Replacements in a nanobody designed against a HicB-like antitoxin

The target was a HicB-like antitoxin domain-containing protein from Peptostreptococcus, possibly a single domain of it. The site combined a largely hydrophobic helical surface, edged with acidic residues, with neighbouring strands and loops of mixed chemistry.

Target sequence: MKKVFTYPIVAREVEKDWIIYIPDFEMFGGVTQAKRTRDIRKMAADYIEVAIKELHESCESIPKASKIKDVKRDDSTDYRMYVSVEIDL

Starting nanobody sequence: DVQLVESGGGLVQPGGSLRLSCAASGFRVILYYMGWFRQAPGKEREFIGTIGAGSSSTWYAVSEKGRFTISRDNSKNTLYLQMNSLRPEDTAVYYCAREAGYDPELRYAYWGQGTLVTVSS

The two are predicted to dock like this:
């Protein structure tokens, strides 16, 4: 069954790379990265998909999505955005 | 608790191959940025390469020139380092490490005890 999941993420540019935080998955790691700005959403979506599939296979609860307004920006270069991913569960 | 246990080290001849294992517990390796490092006697710890969370993207230090491959087996919660064309200069204690988690510096915070690789005639 296909289902769409949407989570806020925080992207921070560090030197020539992007660090991607996914706060609702913090207890499972919740960090990935991209080499290019255009890959931020793709890499975040990849992490979310892998994490949700792992939790589903283990019969664990999938984290509820936070509202983007409740996601902290700890640095002026932090970008917050929603990322949606369609997952076949 | 987070625990990392390296194994698979030993004595190998120059030109040989060896596969190191890093058995992890207390977390899922597929969800964390993981790395391999080594430390030769009297030298600083050296980065070998990393495997990213999710889609298994890997990066390697340029000095390895394609001789080493990082992989993982999610069903065994285990990270691997395949080392080929080994040279005496590869003699070191090899460590796996996990990133700190939700850390703005993306630092490695959890380390195994290491496994010794000796490359010698």

Nothing here was measured; all structures and binding effects were computed. Numbering ran sequentially along each chain rather than by an antibody scheme.

In the 121-residue starting binder, CDR1 lay against target F28, Y47, V50, A51 and E54 and reached E60. CDR2 met target Q33, K35, D46 and Y47, while CDR3 covered target I19, Y21 and E26. Each variant was made from the best design so far and compared with it.

When Y102I was made in CDR3, predicted binding went down. Tyrosine had rested against target Y21 and E26, whereas isoleucine kept only Y21. The smaller, branched side chain probably covered this surface less well than a ring, and new contacts from binder Y33 to target T32 and Q33 did not compensate. Y102 stayed.

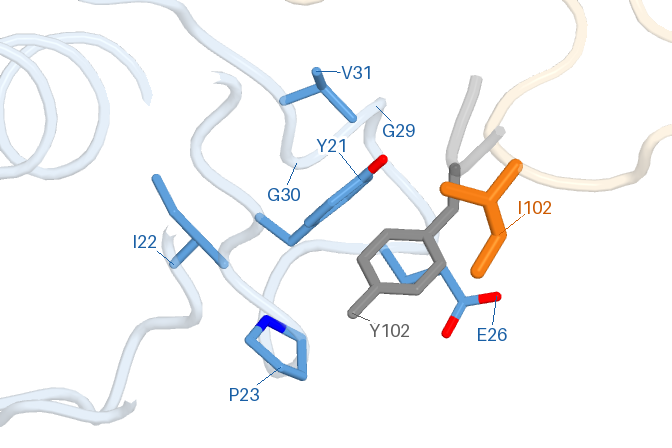
Y102I, with the old side chain in gray, the new one in orange, and target residues including Y21 and E26 in blue. Each close-up shows one of several predicted models, with close polar atoms joined by dashes; the text goes by what most predictions agree on, which may be fewer bonds.

Carrying L31F in CDR1, the binder was predicted to bind far better than the starting design. Phenylalanine kept leucine's contacts with target F28 and A51 and its backbone hydrogen bond to Y47, and also reached E54 and L55. The ring appeared to fill this hydrophobic helical patch more completely. Elsewhere, binder R107 gained salt bridges to target E15 and D17 and a hydrogen bond to Q33. This became the best design so far.

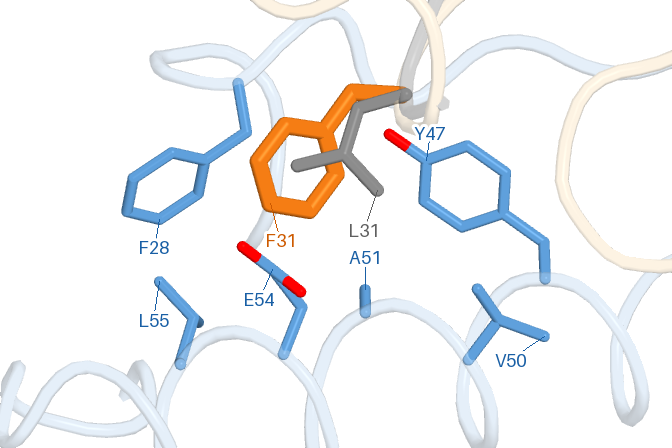
L31F among target F28, Y47, V50, A51, E54 and L55.

Modelled binding after Y33I in CDR1 was weaker. Tyrosine had lain against target V31 and Q33, and isoleucine touched both plus T32, so the local contacts did not explain the drop. The cost may have arisen in CDR3, where R107 lost both salt bridges and Y102 left target E26. Y33 was retained.

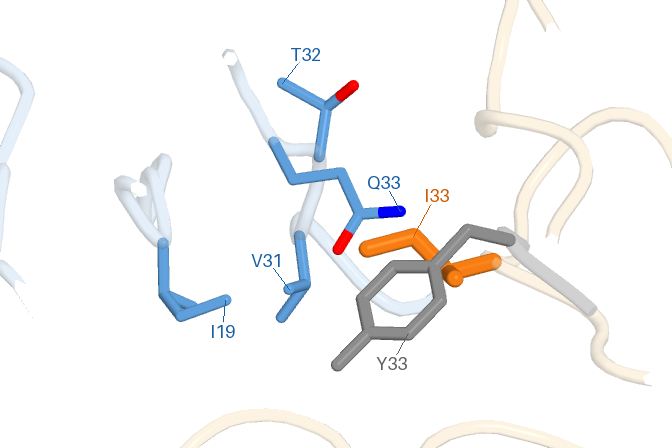
Y33I beside target I19, V31, T32 and Q33.

With R28G in CDR1, predicted binding fell sharply. Arginine had formed a salt bridge with target E60, while glycine made no lasting contact. Binder F31 also lost target L55, and binder R107 lost its bridge to target E15. Removing a positive charge beside an acidic edge was the likely cause, and R28 stayed.

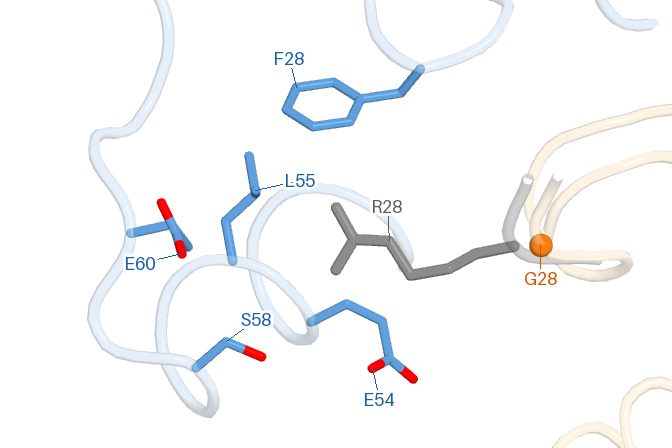
R28G near target E54, L55, S58 and E60.

Carrying S57T in CDR2, the binder was expected to bind much like the best design so far. Serine had only grazed target M43, and threonine had no persistent partner, suggesting that little depended on this side chain. Contacts elsewhere shifted both ways, with binder W59 gaining target M43 and binder R107 losing its bridge to target E15. The replacement was not kept.

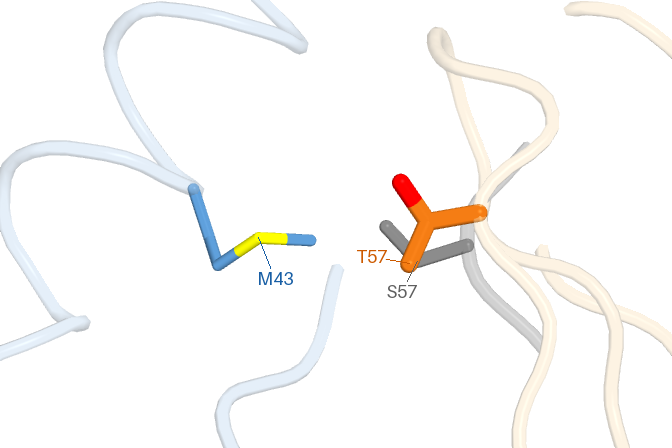
S57T beside target M43.

Predicted binding after Y102W in CDR3 was stronger. Where tyrosine had met target Y21 and E26, tryptophan spread across V10, R12, I19 and Y21 and formed a hydrogen bond to D74. Its broad ring plausibly suited the nonpolar parts of these strand residues. Binder R107 also gained target V14, while binder S55 lost close contact with target D46. W102 was carried forward with F31.

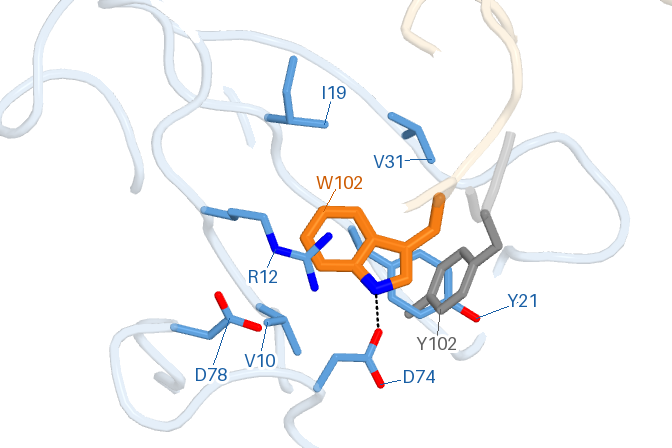
Y102W with target V10, R12, I19, Y21 and D74.

When F31L returned leucine to CDR1, computed binding dropped steeply. Leucine held target F28, A51 and the backbone bond to Y47 and touched V50, but no longer reached E54 or L55. Binder T50 also lost its hydrogen bond to target Q33. The reversal supported the idea that the helical patch favored the larger ring, and F31 stayed.

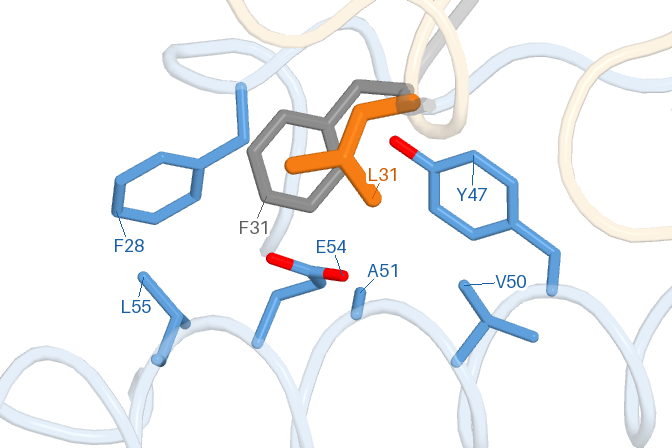
F31L among target F28, Y47, V50, A51, E54 and L55.

Carrying I30T in CDR1, the binder was predicted to bind worse than the best design so far. Isoleucine had leaned on target V50 and E54, whereas threonine only brushed V50. A smaller, more polar side chain seemed a poorer cover for this helix, so I30 was retained.

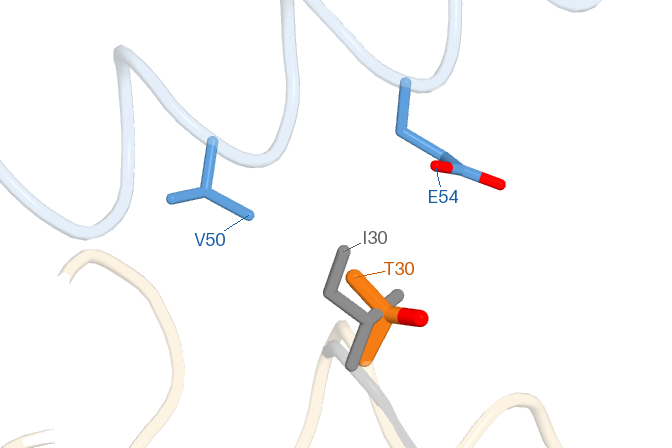
I30T beside target V50 and E54.

Modelled binding after E99D in CDR3 was far weaker. Glutamate had made only a glancing contact with target V31, which aspartate lost. Although binder R28 gained a bridge to target E54, binder Y33 lost target V31, and binder T50 and W59 lost contacts with target Q33. Since the charge was unchanged, glutamate's extra length may have helped hold these residues in place. E99 stayed.

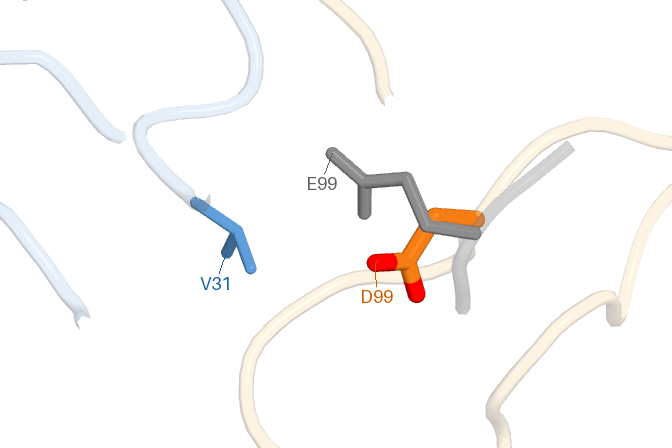
E99D near target V31.

With R28F in CDR1, predicted binding went down sharply. The salt bridge to target E60 disappeared, and phenylalanine found no stable partner. Bulk served no better than glycine had, pointing to arginine's charge as the useful feature. The variant was set aside.

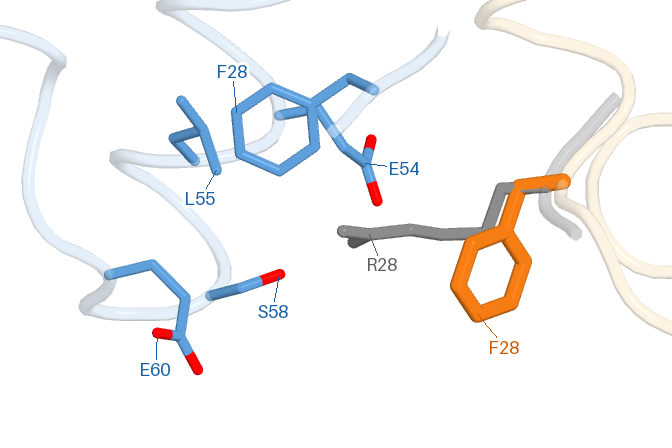
R28F near target E54, L55, S58 and E60.

Carrying G101L in CDR3, the binder was computed to bind far worse. Glycine had sat just within reach of target V31, while leucine made no consistent contact. Binder I30, Y33 and T50 lost contacts with target E54, V31 and Q33, respectively, although binder R28 gained a bridge to target E54. The loop may have needed glycine's small size or backbone freedom, and G101 was kept.

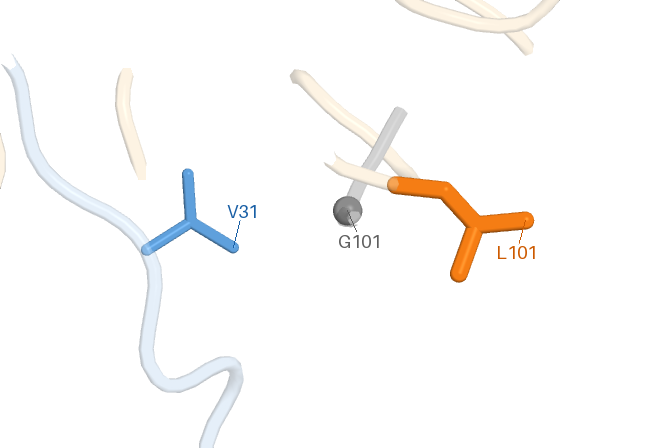
G101L near target V31.

Predicted binding after Y33A in CDR1 was much weaker. In the best design so far, tyrosine covered target V31, T32 and Q33, and alanine held none of them. Binder T50 also lost its bond to target Q33. Removing the ring probably left a gap over this strand, and Y33 stayed.

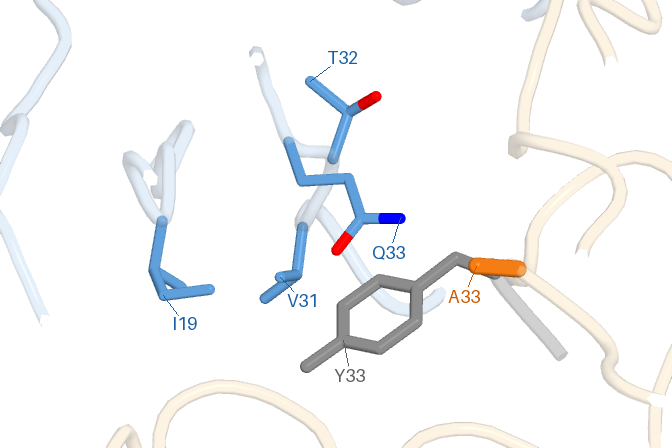
Y33A beside target I19, V31, T32 and Q33.

When W102F was made in CDR3, modelled binding stayed about level. Phenylalanine kept target Y21 and exchanged V10, R12, I19 and the D74 hydrogen bond for P23, E26, G30 and V31. Either ring could apparently find a seat beside target Y21, making that hydrogen bond dispensable, though the contacts did not settle why tyrosine had done less well. W102 remained.

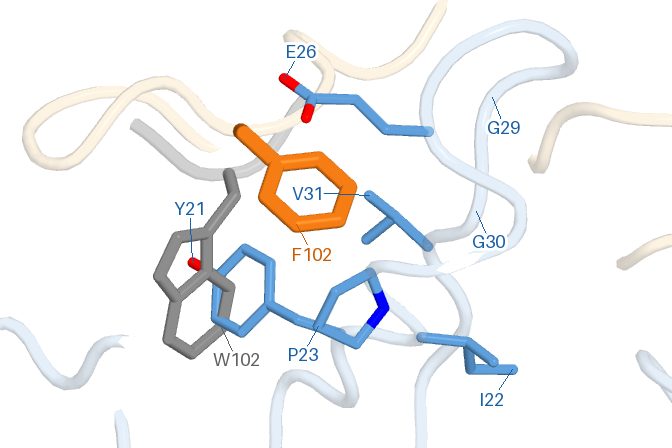
W102F with target Y21, P23, E26, G30 and V31.

Carrying Y33M in CDR1, the binder was predicted to bind far worse than the best design so far. Methionine kept target Q33 but lost V31 and T32. Binder T50 and R107 also lost contacts, despite gains at binder W59, E99 and P104. A flexible chain seemed a poor substitute for a flat ring on this strand, and it was not kept.

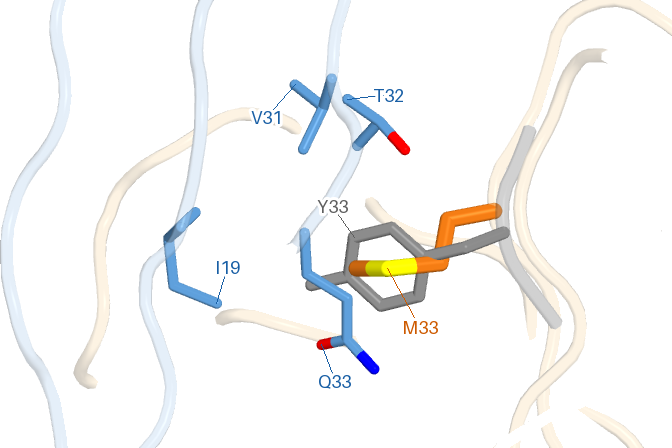
Y33M beside target I19, V31, T32 and Q33.

Computed binding after Y33S was far weaker. Serine only skimmed target V31 and gave up T32 and Q33. A hydroxyl without the ring was apparently insufficient. Isoleucine, which had preserved contact along this strand, had cost less, suggesting that coverage mattered. Y33 was retained.

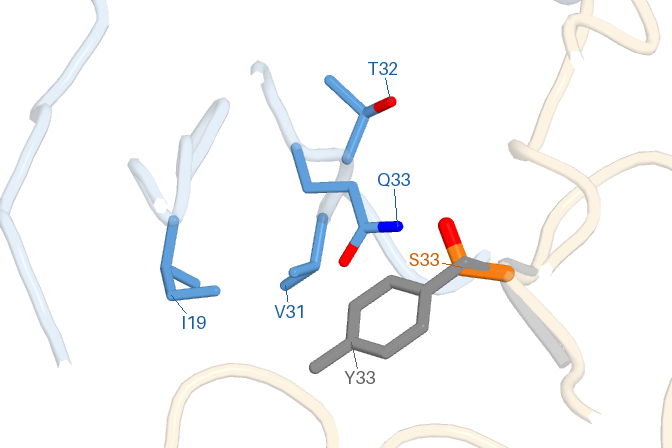
Y33S beside target I19, V31, T32 and Q33.

With W59L in CDR2, predicted binding fell a long way. Tryptophan had stretched across target Q33, A34 and K35, while leucine made only faint contact with Q33. Hydrophobic character alone probably could not replace the breadth of the indole ring, so W59 stayed.

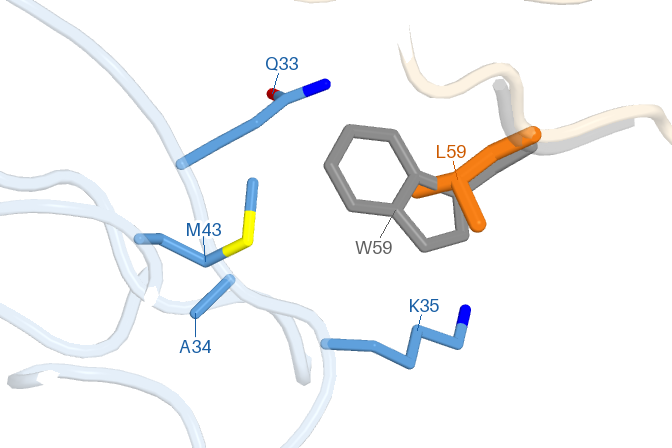
W59L with target Q33, A34, K35 and M43.

Carrying S57T, this time alongside W102, the binder was expected to bind like the best design so far. Threonine settled against target M43, which serine had only brushed, but the closer contact brought no clear benefit. S57 remained.

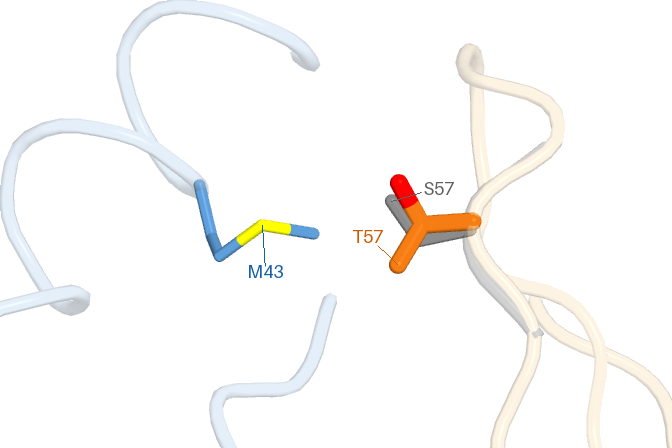
S57T beside target M43.

Predicted binding after G52A in CDR2 was stronger. Glycine had made no lasting contact, whereas alanine lightly touched target T32, Q33 and M43. CDR1 contacts also shifted: F31 gained close contact with target Y47 and V50, binder R28 moved its salt bridge from target E60 to E54, and binder I30 left target V50 and E54. The methyl group may have filled a small space or steadied the loop, though its light contacts alone did not establish the cause. A52 was kept.

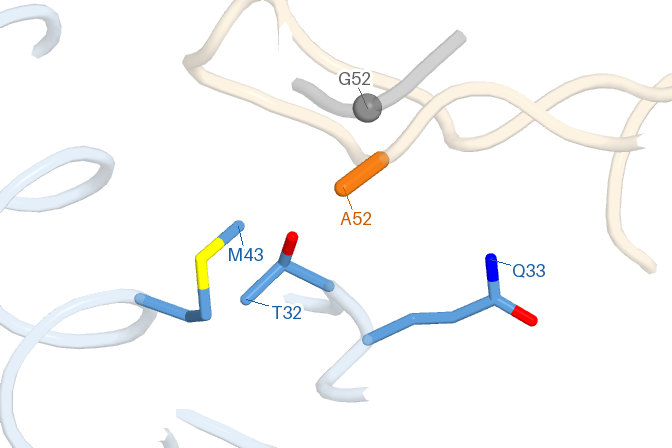
G52A with target T32, Q33 and M43.

The best design overall carried L31F, G52A and Y102W. It was predicted to bind far better than the start, and its interface was modelled with confidence.

Final sequence: DVQLVESGGGLVQPGGSLRLSCAASGFRVIFYYMGWFRQAPGKEREFIGTIAAGSSSTWYAVSEKGRFTISRDNSKNTLYLQMNSLRPEDTAVYYCAREAGWDPELRYAYWGQGTLVTVSS

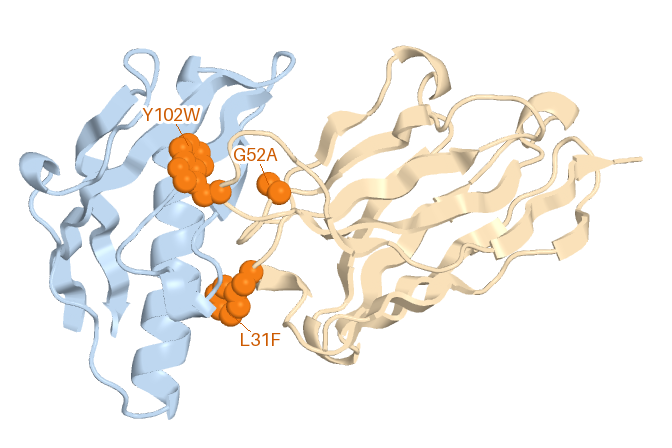
The whole final complex, with the target in pale blue, the binder in pale orange, and the side chains that differ from the start as orange spheres.

Taken together, the predictions favored a binder that laid aromatic side chains over both parts of the site. On the helices, that meant phenylalanine at binder position 31 against target F28, Y47 and A51. On the strands, it meant tyrosine at 33 over target V31 to Q33, tryptophan at 59 over target Q33 to K35, and tryptophan or phenylalanine at 102 beside target Y21. The favored design also met the acidic edges with arginines, binder R28 facing target E54 and binder R107 facing target E15 and D17, although R107 was never varied.

Around these binder residues, the predictions preferred alanine to glycine at 52, isoleucine to threonine at 30, glutamate at 99 and glycine at 101, while 57 accepted serine or threonine. They disfavored replacing the interface rings with nonaromatic side chains, removing the charge at 28, and shortening E99 or adding leucine's bulk at 101, even though those last two positions made little direct contact with the target.